Substitutions in a minibinder against Arabidopsis nicotinamidase 1

The binder covers a patch of loops on nicotinamidase 1 from Arabidopsis thaliana, a surface of prolines, isoleucines and glycines interspersed with polar and acidic side chains. It is a 63-residue minibinder that meets these loops with two helices. All structures, and all judgments of whether binding rises, falls or holds, are computed rather than measured.

Target sequence: MANHETIFDQLKKQIPVDEEEPLILNRDSSVGLVIVDVVNGFCTIGSGNMAPTKHNEQISKMVEESAKLAREFCDRKWPVLAFIDSHHPDIPERPYPPHCIIGTEESELVPALKWLESEDCATLRRKDCINGFVGSMESDGSNVFVDWVKEKQIKVIVVVGICTDICVFDFVATALSARNHGVLSPVEDVVVYSRGCATFDLPLHVAKDIKGAQAHPQELMHHVGLYMAKGRGAQVVSKISFET

Starting binder sequence: SAEIEREIDELYALLRVQRAKFNDAIASYRTTGDKAAYDVKLAEHNRITAPLRARINELLALR

Predicted starting complex, target first:
């Protein structure tokens, strides 16, 4: 029957991520955009151990939506922070294979976002760990992300990037904790733009033939990542509108 | 066309071979600490893979 419900459809009913009202942004919103790891090593087919091996619709859509949103912010001179996964070749990030090694194209923004490198509104932060908040720490105890929020007087953070349930989630959860702890003033809200987020796909039937691999069903893990972010106090929106 | 898709697949296969060689270069660097040898392998990796990715992008635009 054409209308047979999938197991994923059934699971979504048990862990719903209900649509929130569109996020409406204007010049008084005090908003910043955070772009997590939209780099060739995760997004560009064939660009490394962690990149897709064939066209991936969720990742392609995330790149497109992230680039559109970044353009809207930069056209308005609203602040953008882009985290770029960047690893030294002699320091492994367990449990992952080598990826996004400094000096390779893997550790560069995707072509759709490369223009950010020349934008005054954009701050580019290379990080060597999953968590962009932790990856913003300096040896003197300062934090590039916290300083960016304070300098730009950001009240609302909009988050896009990859992976929904890993680097994006870790950052969102930590930012919410930092806000609650009182060290991320003046942030009030963290908003995950679901169409601007993606994760990777490793189906069960593939993973079971690879020693040490953990299956990672993309659609399910993306949904779970959004669900968990909402449970931690993030807003999850599927539409962002701009008013004059 | 089928010809464009076959060429793309062949280019991806070449990228996978280069990825395996670069993984070996990283493993060797982690064992020996030889930065100069690693830098040679990094430059070679970038030199070989850049035109492969450029060709793939050209072919994808033709589909």
């Amino acid at each position: 029957m054409a209308n047979h419900e999938t197991i994923f459809d059934q699971l979504k009913k048990q862990i719903p991520v209900d649509e929130e009202e569109p996020l409406i942004l204007n010049r008084d919103s005090s908003v910043g955009l955070v772009i997590v790891d939209v780099v060739n090593g995760f997004c560009t087919i064939g660009s490394g151990n962690m990149a897709p091996t064939k066209h991936n619709e969720q990742i392609s859509k995330m790149v497109e939506e992230s680039a559109k949103l970044a353009r809207e912010f930069c056209d308005r001179k609203w602040p953008v922070l882009a985290f770029i996964d960047s690893h030294h070749p002699d320091i492994p990030e367990r449990p992952y294979p080598p990826h996004c090694i400094i000096g390779t194209e893997e550790s560069e923004l995707v072509p759709a976002l490369k223009w950010l490198e020349s934008e005054d509104c954009a701050t580019l932060r290379r990080k060597d760990c999953i968590n962009g908040f932790v990856g913003s720490m300096e040896s003197d105890g300062s934090n590039v992300f916290v300083d960016w929020v304070k300098e730009k007087q950001i009240k609302v953070i909009v988050v896009v990037g990859i992976c929904t349930d890993i680097c994006v989630f870790d950052f969102v959860a930590t930012a919410l904790s930092a806000r609650n702890h009182g060290v991320l003033s003046p942030v009030e809200d963290v908003v995950v733009y679901s169409r601007g987020c993606a994760t990777f796909d490793l189906p069960l039937h593939v993973a079971k033939d690879i020693k040490g691999a953990q299956a990672h069903p993309q659609e399910l893990m993306h949904h779970v990542g959004l669900y968990m972010a909402k449970g931690r106090g993030a807003q999850v929106v599927s539409k962002i509108s701009f008013e004059t | 066309s089928a010809e464009i898709e076959r060429e793309i697949d062949e280019l991806y296969a070449l990228l996978r071979v280069q990825r395996a060689k670069f993984n070996d270069a990283i493993a060797s660097y982690r064992t020996t600490g030889d930065k100069a040898a690693y830098d040679v392998k990094l430059a070679e990796h970038n030199r070989i893979t850049a035109p492969l990715r450029a060709r793939i992008n050209e072919l994808l635009a033709l589909r």

Each step applies one or more substitutions to the baseline, the best design up to that point.

Step 1. The N46Y variant shows far poorer predicted binding than the starting design. Binder Asn46, on helix 2, hydrogen-bonds to the backbone of target Gly103. With tyrosine there, the binder cannot be placed reliably, perhaps because the ring does not fit where a short amide approaches the main chain. Asn46 stays.

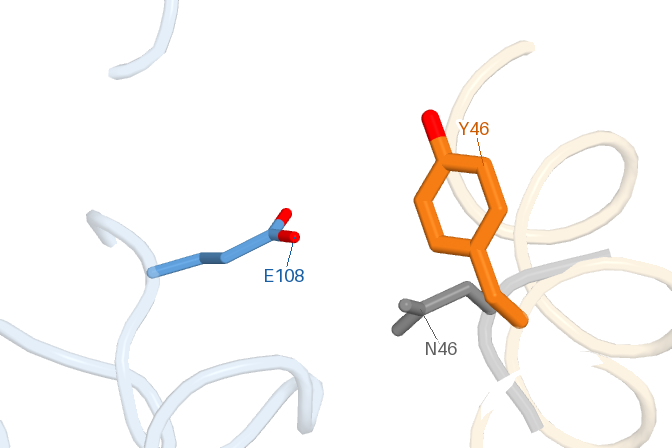
N46Y near target Glu108, with the old binder laid onto the new pose; the old side chain is gray, the new one orange and the target's residues blue. Throughout, dashed lines are the polar contacts of just the one model drawn; a bond that most other predictions lack is treated as absent in the text.

Step 2. The model indicates that R53H leaves the interface about as strong as before. On helix 2, binder Arg53 forms a salt bridge with target Glu105, whereas the shorter, mostly neutral histidine only rests against it. Elsewhere, binder Arg16 gains contacts with target Gly46 and Thr53, and binder Arg19 trades packing against target Asn49 for a backbone hydrogen bond to Pro98. These shifts may offset the lost charge pair. The baseline is unchanged.

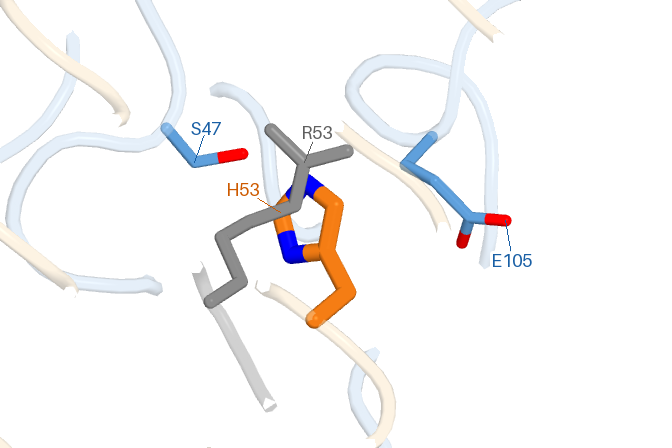
R53H with target Ser47 and Glu105.

Step 3. Next to the baseline, the A54R variant is predicted to bind about equally well. Neither side chain at this helix 2 position makes a lasting contact with the target. Binder Arg19 picks up backbone hydrogen bonds to target Gly46 and Ser47 without evident benefit, and the substitution is not kept.

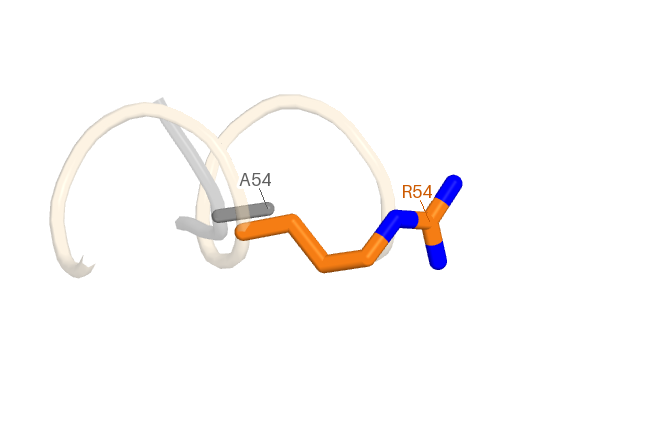
A54R, with no target residue near enough to draw.

Step 4. Judged against the baseline, I26V+R30I confers diminished binding in the model. Both sites lie on helix 1. Binder Val26 still touches target Pro98 and Ile101. Binder Ile30 lies against target Asp90 and Pro92, but its hydrocarbon side chain cannot reproduce arginine's hydrogen bond to the Pro89 backbone. That loss is a plausible cause, although the smaller valine may contribute. Both substitutions are dropped.

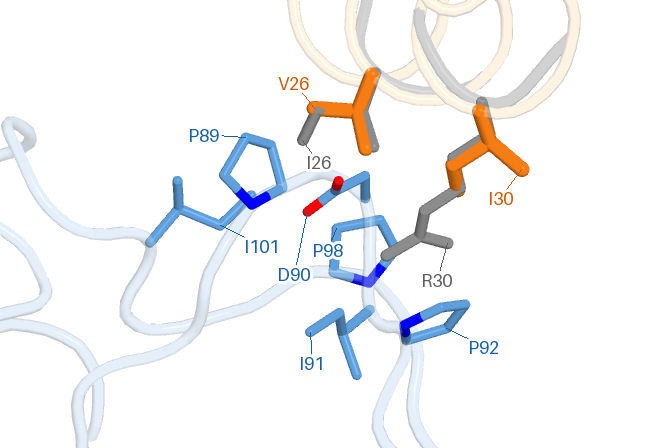
I26V+R30I with target Pro89, Asp90, Pro92, Pro98 and Ile101.

Step 5. Computed against the baseline, N23T is positive for binding. On helix 1, binder Asn23 hydrogen-bonds to target Asn49, while threonine, which carries a methyl group, leans on target Pro98 instead. Binder Arg53 also exchanges its packing against target Glu105 for a hydrogen bond to the Ile45 backbone. Either change could underlie the gain. This variant becomes the baseline.

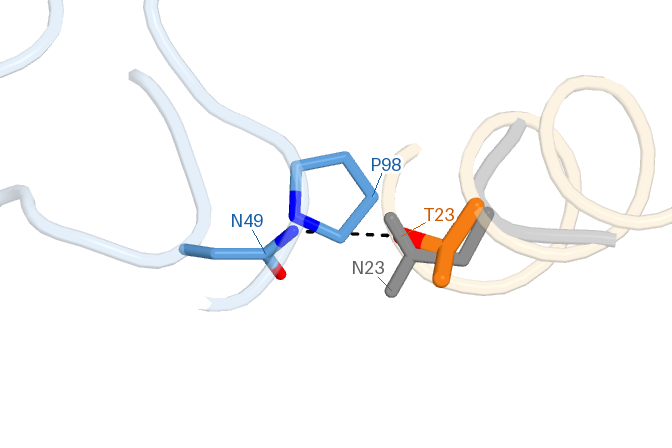
N23T with target Asn49 and Pro98.

Step 6. The binder is altered by R30W+N46S+R53Q, and its predicted grip is greatly loosened. In the baseline, binder Arg30, Asn46 and Arg53 hydrogen-bond to the target backbone at Pro89, Gly103 and Ile45, respectively. The variant has no dependable docked arrangement. Changing the reach and chemistry of all three side chains may remove these anchors together, but no single substitution can be blamed. None is retained.

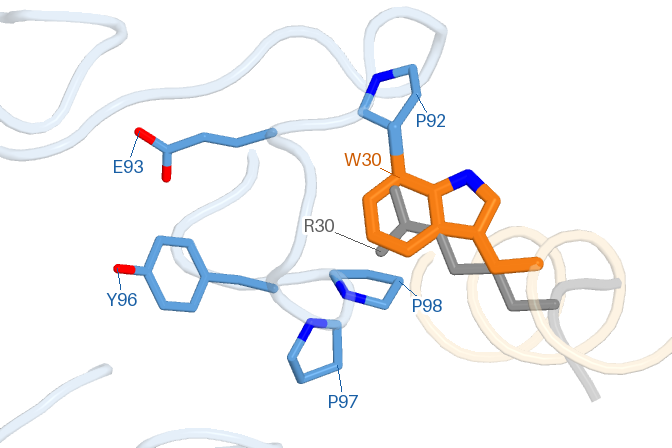
R30W with target Pro92, Glu93, Tyr96, Pro97 and Pro98, the old binder superposed on the new pose.

Step 7. The R19Q+F22L+N57D variant shows better predicted binding. On helix 1, binder Gln19 keeps arginine's packing against target Gly48 and Asn49 but lacks its backbone hydrogen bonds to Gly46 and Ser47. Binder Leu22 only grazes target Thr104, where phenylalanine covers both Ile101 and Thr104. Position 57, on helix 2, has no stable contact in either form. The contacts therefore do not explain the gain. All three substitutions are carried forward.

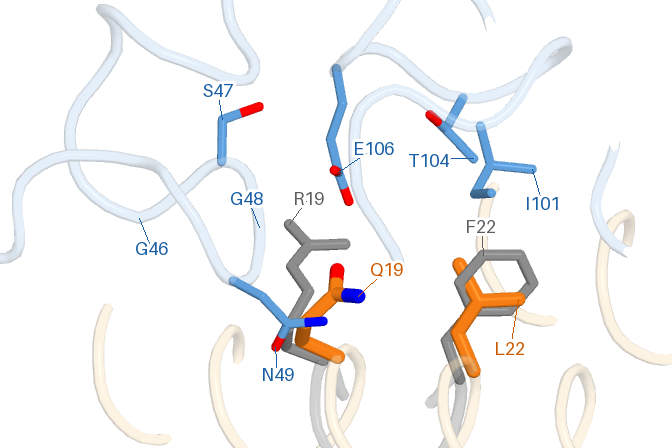
R19Q+F22L with target Gly46 through Asn49, Ile101, Thr104 and Glu106.

Step 8. According to the model, L22F+T23N neither strengthens nor weakens the interface appreciably. Binder Phe22 again covers target Ile101 and Thr104. Binder Asn23 keeps the hydrogen bond to target Asn49 that threonine also makes in this baseline, but gives up Pro98. Binder Tyr12 and Leu15 settle against target Gly46, while binder Arg53 loses its bond to target Ile45. Gains and losses may cancel, and the baseline stands.

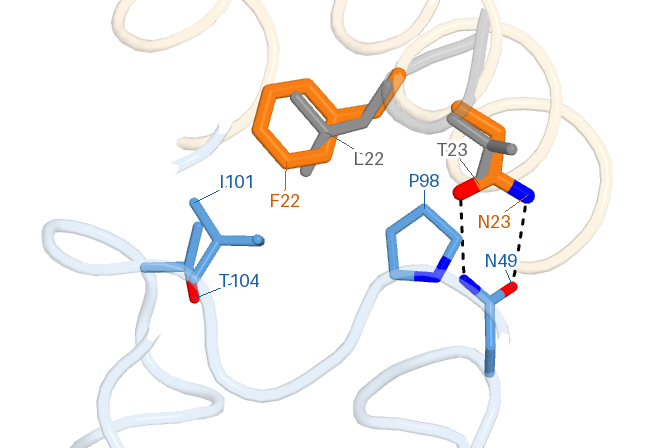
L22F+T23N with target Asn49, Pro98, Ile101 and Thr104.

Step 9. Compared with the baseline, the R30D variant is expected to bind far worse. Binder Arg30 hydrogen-bonds to the backbone of target Pro89 and lies along Asp90 and Pro92; with aspartate, no trustworthy complex emerges. The short carboxylate cannot donate that bond and would bring negative charge near target Asp90, which probably accounts for the result. Arg30 stays.

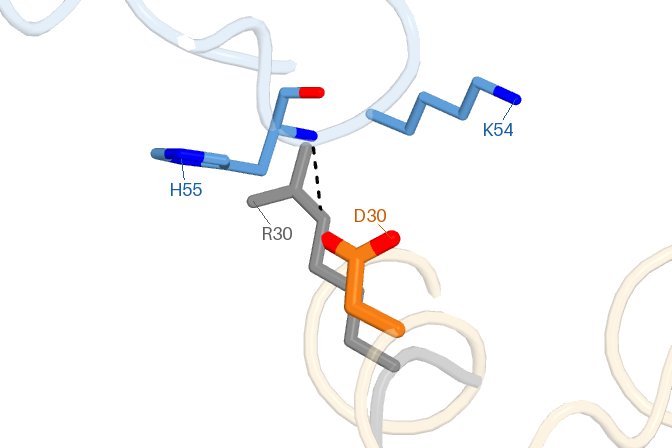
R30D with target Lys54 and His55, the old binder superposed on the new pose.

Step 10. Judged against the baseline, L15Q confers essentially no change in computed binding. On helix 1, binder Leu15 only brushes target Gly46, and glutamine makes fuller contact. Binder Arg53 lets go of the target Ile45 backbone, hydrogen-bonds to Ser47 and touches Asn40 and Glu105. Position 15 seems to tolerate either side chain, and leucine is kept.

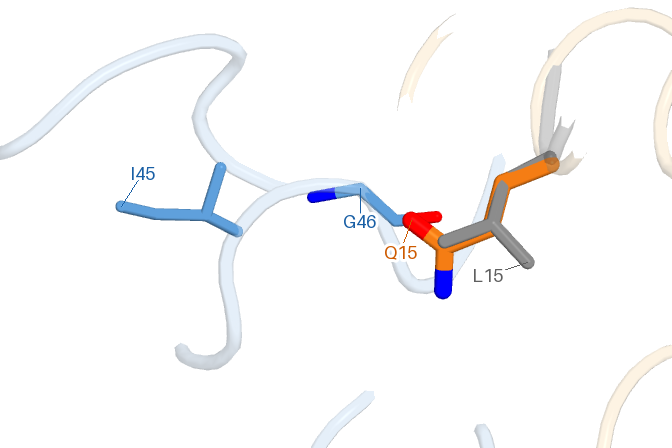
L15Q with target Ile45 and Gly46.

Step 11. For T23N+P51A versus the baseline, the computed outcome is positive for binding. Binder Asn23 retains the hydrogen bond to target Asn49 and loses contact with Pro98. Position 51 makes no persistent contact before or after, but nearby binder Thr49 now meets target Glu105. Proline interrupts helical hydrogen bonding, so alanine may help by regularizing helix 2, though this step does not isolate it. The pair enters the baseline.

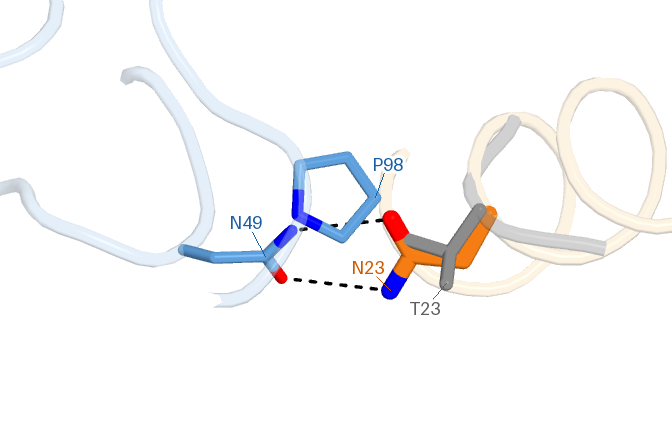
T23N with target Asn49 and Pro98.

Step 12. With Y12L+Y38W, the binder's modelled grip stays about as it was. On helix 1, binder Leu12 preserves tyrosine's contact with target Ile45. On helix 2, the larger binder Trp38 keeps target Pro89 and also reaches Ile101. Binder Tyr29 gains target His88, while binder Thr49 loses target Glu105. The added aromatic surface brings no evident net advantage, and neither substitution is adopted.

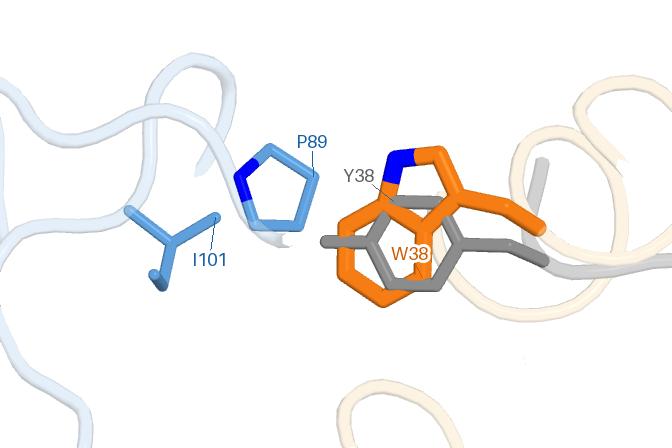
Y38W with target Pro89 and Ile101.

Step 13. The D9E variant shows roughly unchanged predicted binding. This helix 1 position has no sustained contact with the target as either acid, so a longer side chain of the same charge presumably matters little. The baseline keeps Asp9.

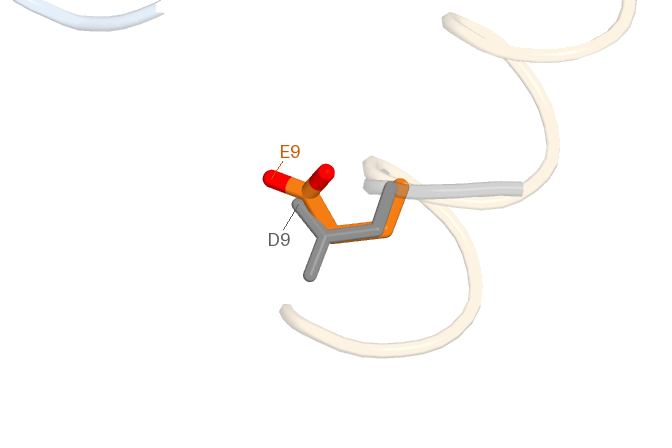
D9E, with no target residue near enough to draw.

Step 14. The model finds that Y12W weakens the interface. Binder Trp12 rests on target Ile45 just as tyrosine does, so the contacts offer no explanation. Since leucine appears tolerated in step 12, the bulk of the indole is a likelier cause than the missing hydroxyl. Tyr12 stays.

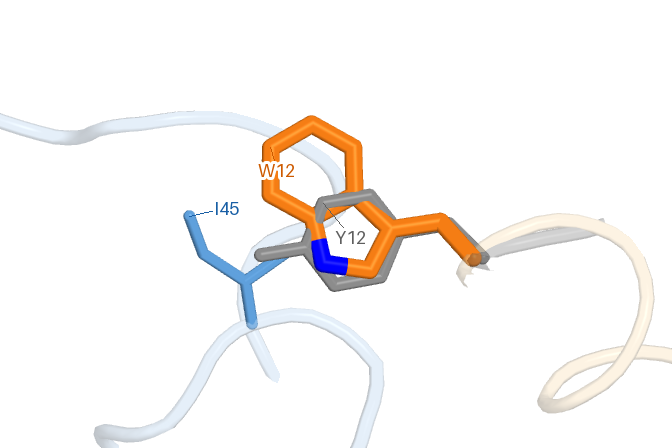
Y12W with target Ile45.

Step 15. Next to the baseline, the L22F variant is predicted to bind better. Binder Leu22 skims target Thr104 and Glu106, whereas phenylalanine sits against Ile101 and Thr104. The broader ring probably fills this site better, even though binder Ile26 loses contact with target Pro89 and binder Thr49 with target Glu105. The same substitution brings no net gain alongside T23N in step 8, so its benefit may be masked there or depend on Ala51. It is kept.

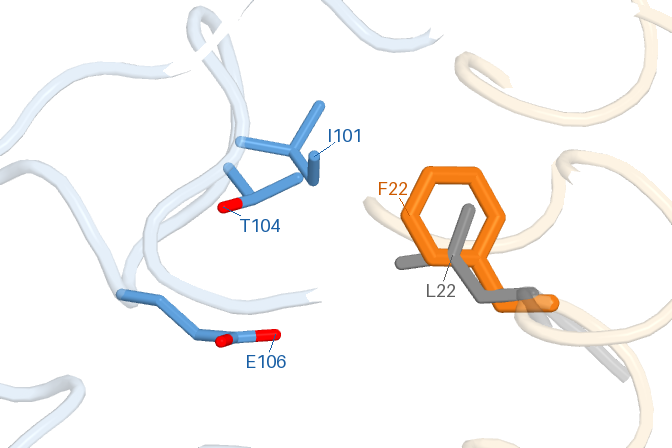
L22F with target Ile101, Thr104 and Glu106.

The best design overall is that of step 15, which differs from the start by R19Q+P51A+N57D. Its interface is modelled with confidence, and its predicted binding is far better than that of the starting design. Only P51A separates it from the step 8 variant, which indirectly suggests that removing the proline helps.

Final binder sequence: SAEIEREIDELYALLRVQQAKFNDAIASYRTTGDKAAYDVKLAEHNRITAALRARIDELLALR

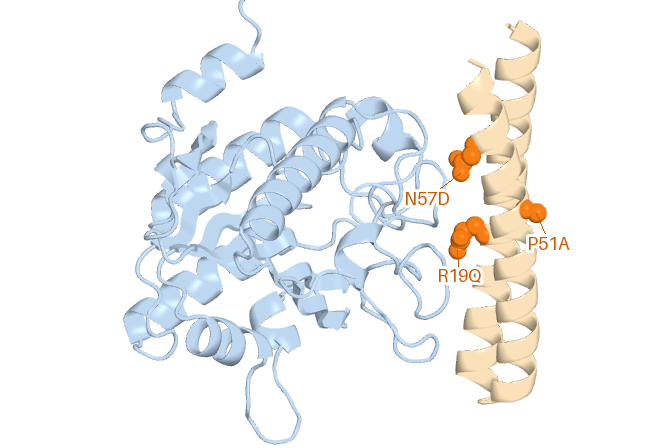
The final complex, with the target pale blue, the binder pale orange and the side chains that differ from the start as orange spheres.

On this target, the predictions favor a binder that hydrogen-bonds to exposed loop backbone and covers the neighboring nonpolar side chains. The best-supported anchors are a long, positive Arg30 directed at target Pro89 and a compact Asn46 amide at target Gly103. Binder Arg53 engages target Ile45 and Glu105, though histidine serves about as well. For packing, the predictions favor aromatic Phe22 over target Ile101 and Thr104, accompanied by Ile26 on target Pro98 and Ile101, Tyr29 and Tyr38 around target Pro89, and Tyr12 on target Ile45. Neutral polar side chains, Gln19 and asparagine or threonine at binder position 23, suit the region around target Asn49, and alanine appears preferable to proline at binder position 51. In the binder, the predictions disfavor an acid at position 30, and probably any side chain there that loses the backbone bond, as well as tyrosine at 46 and tryptophan at 12.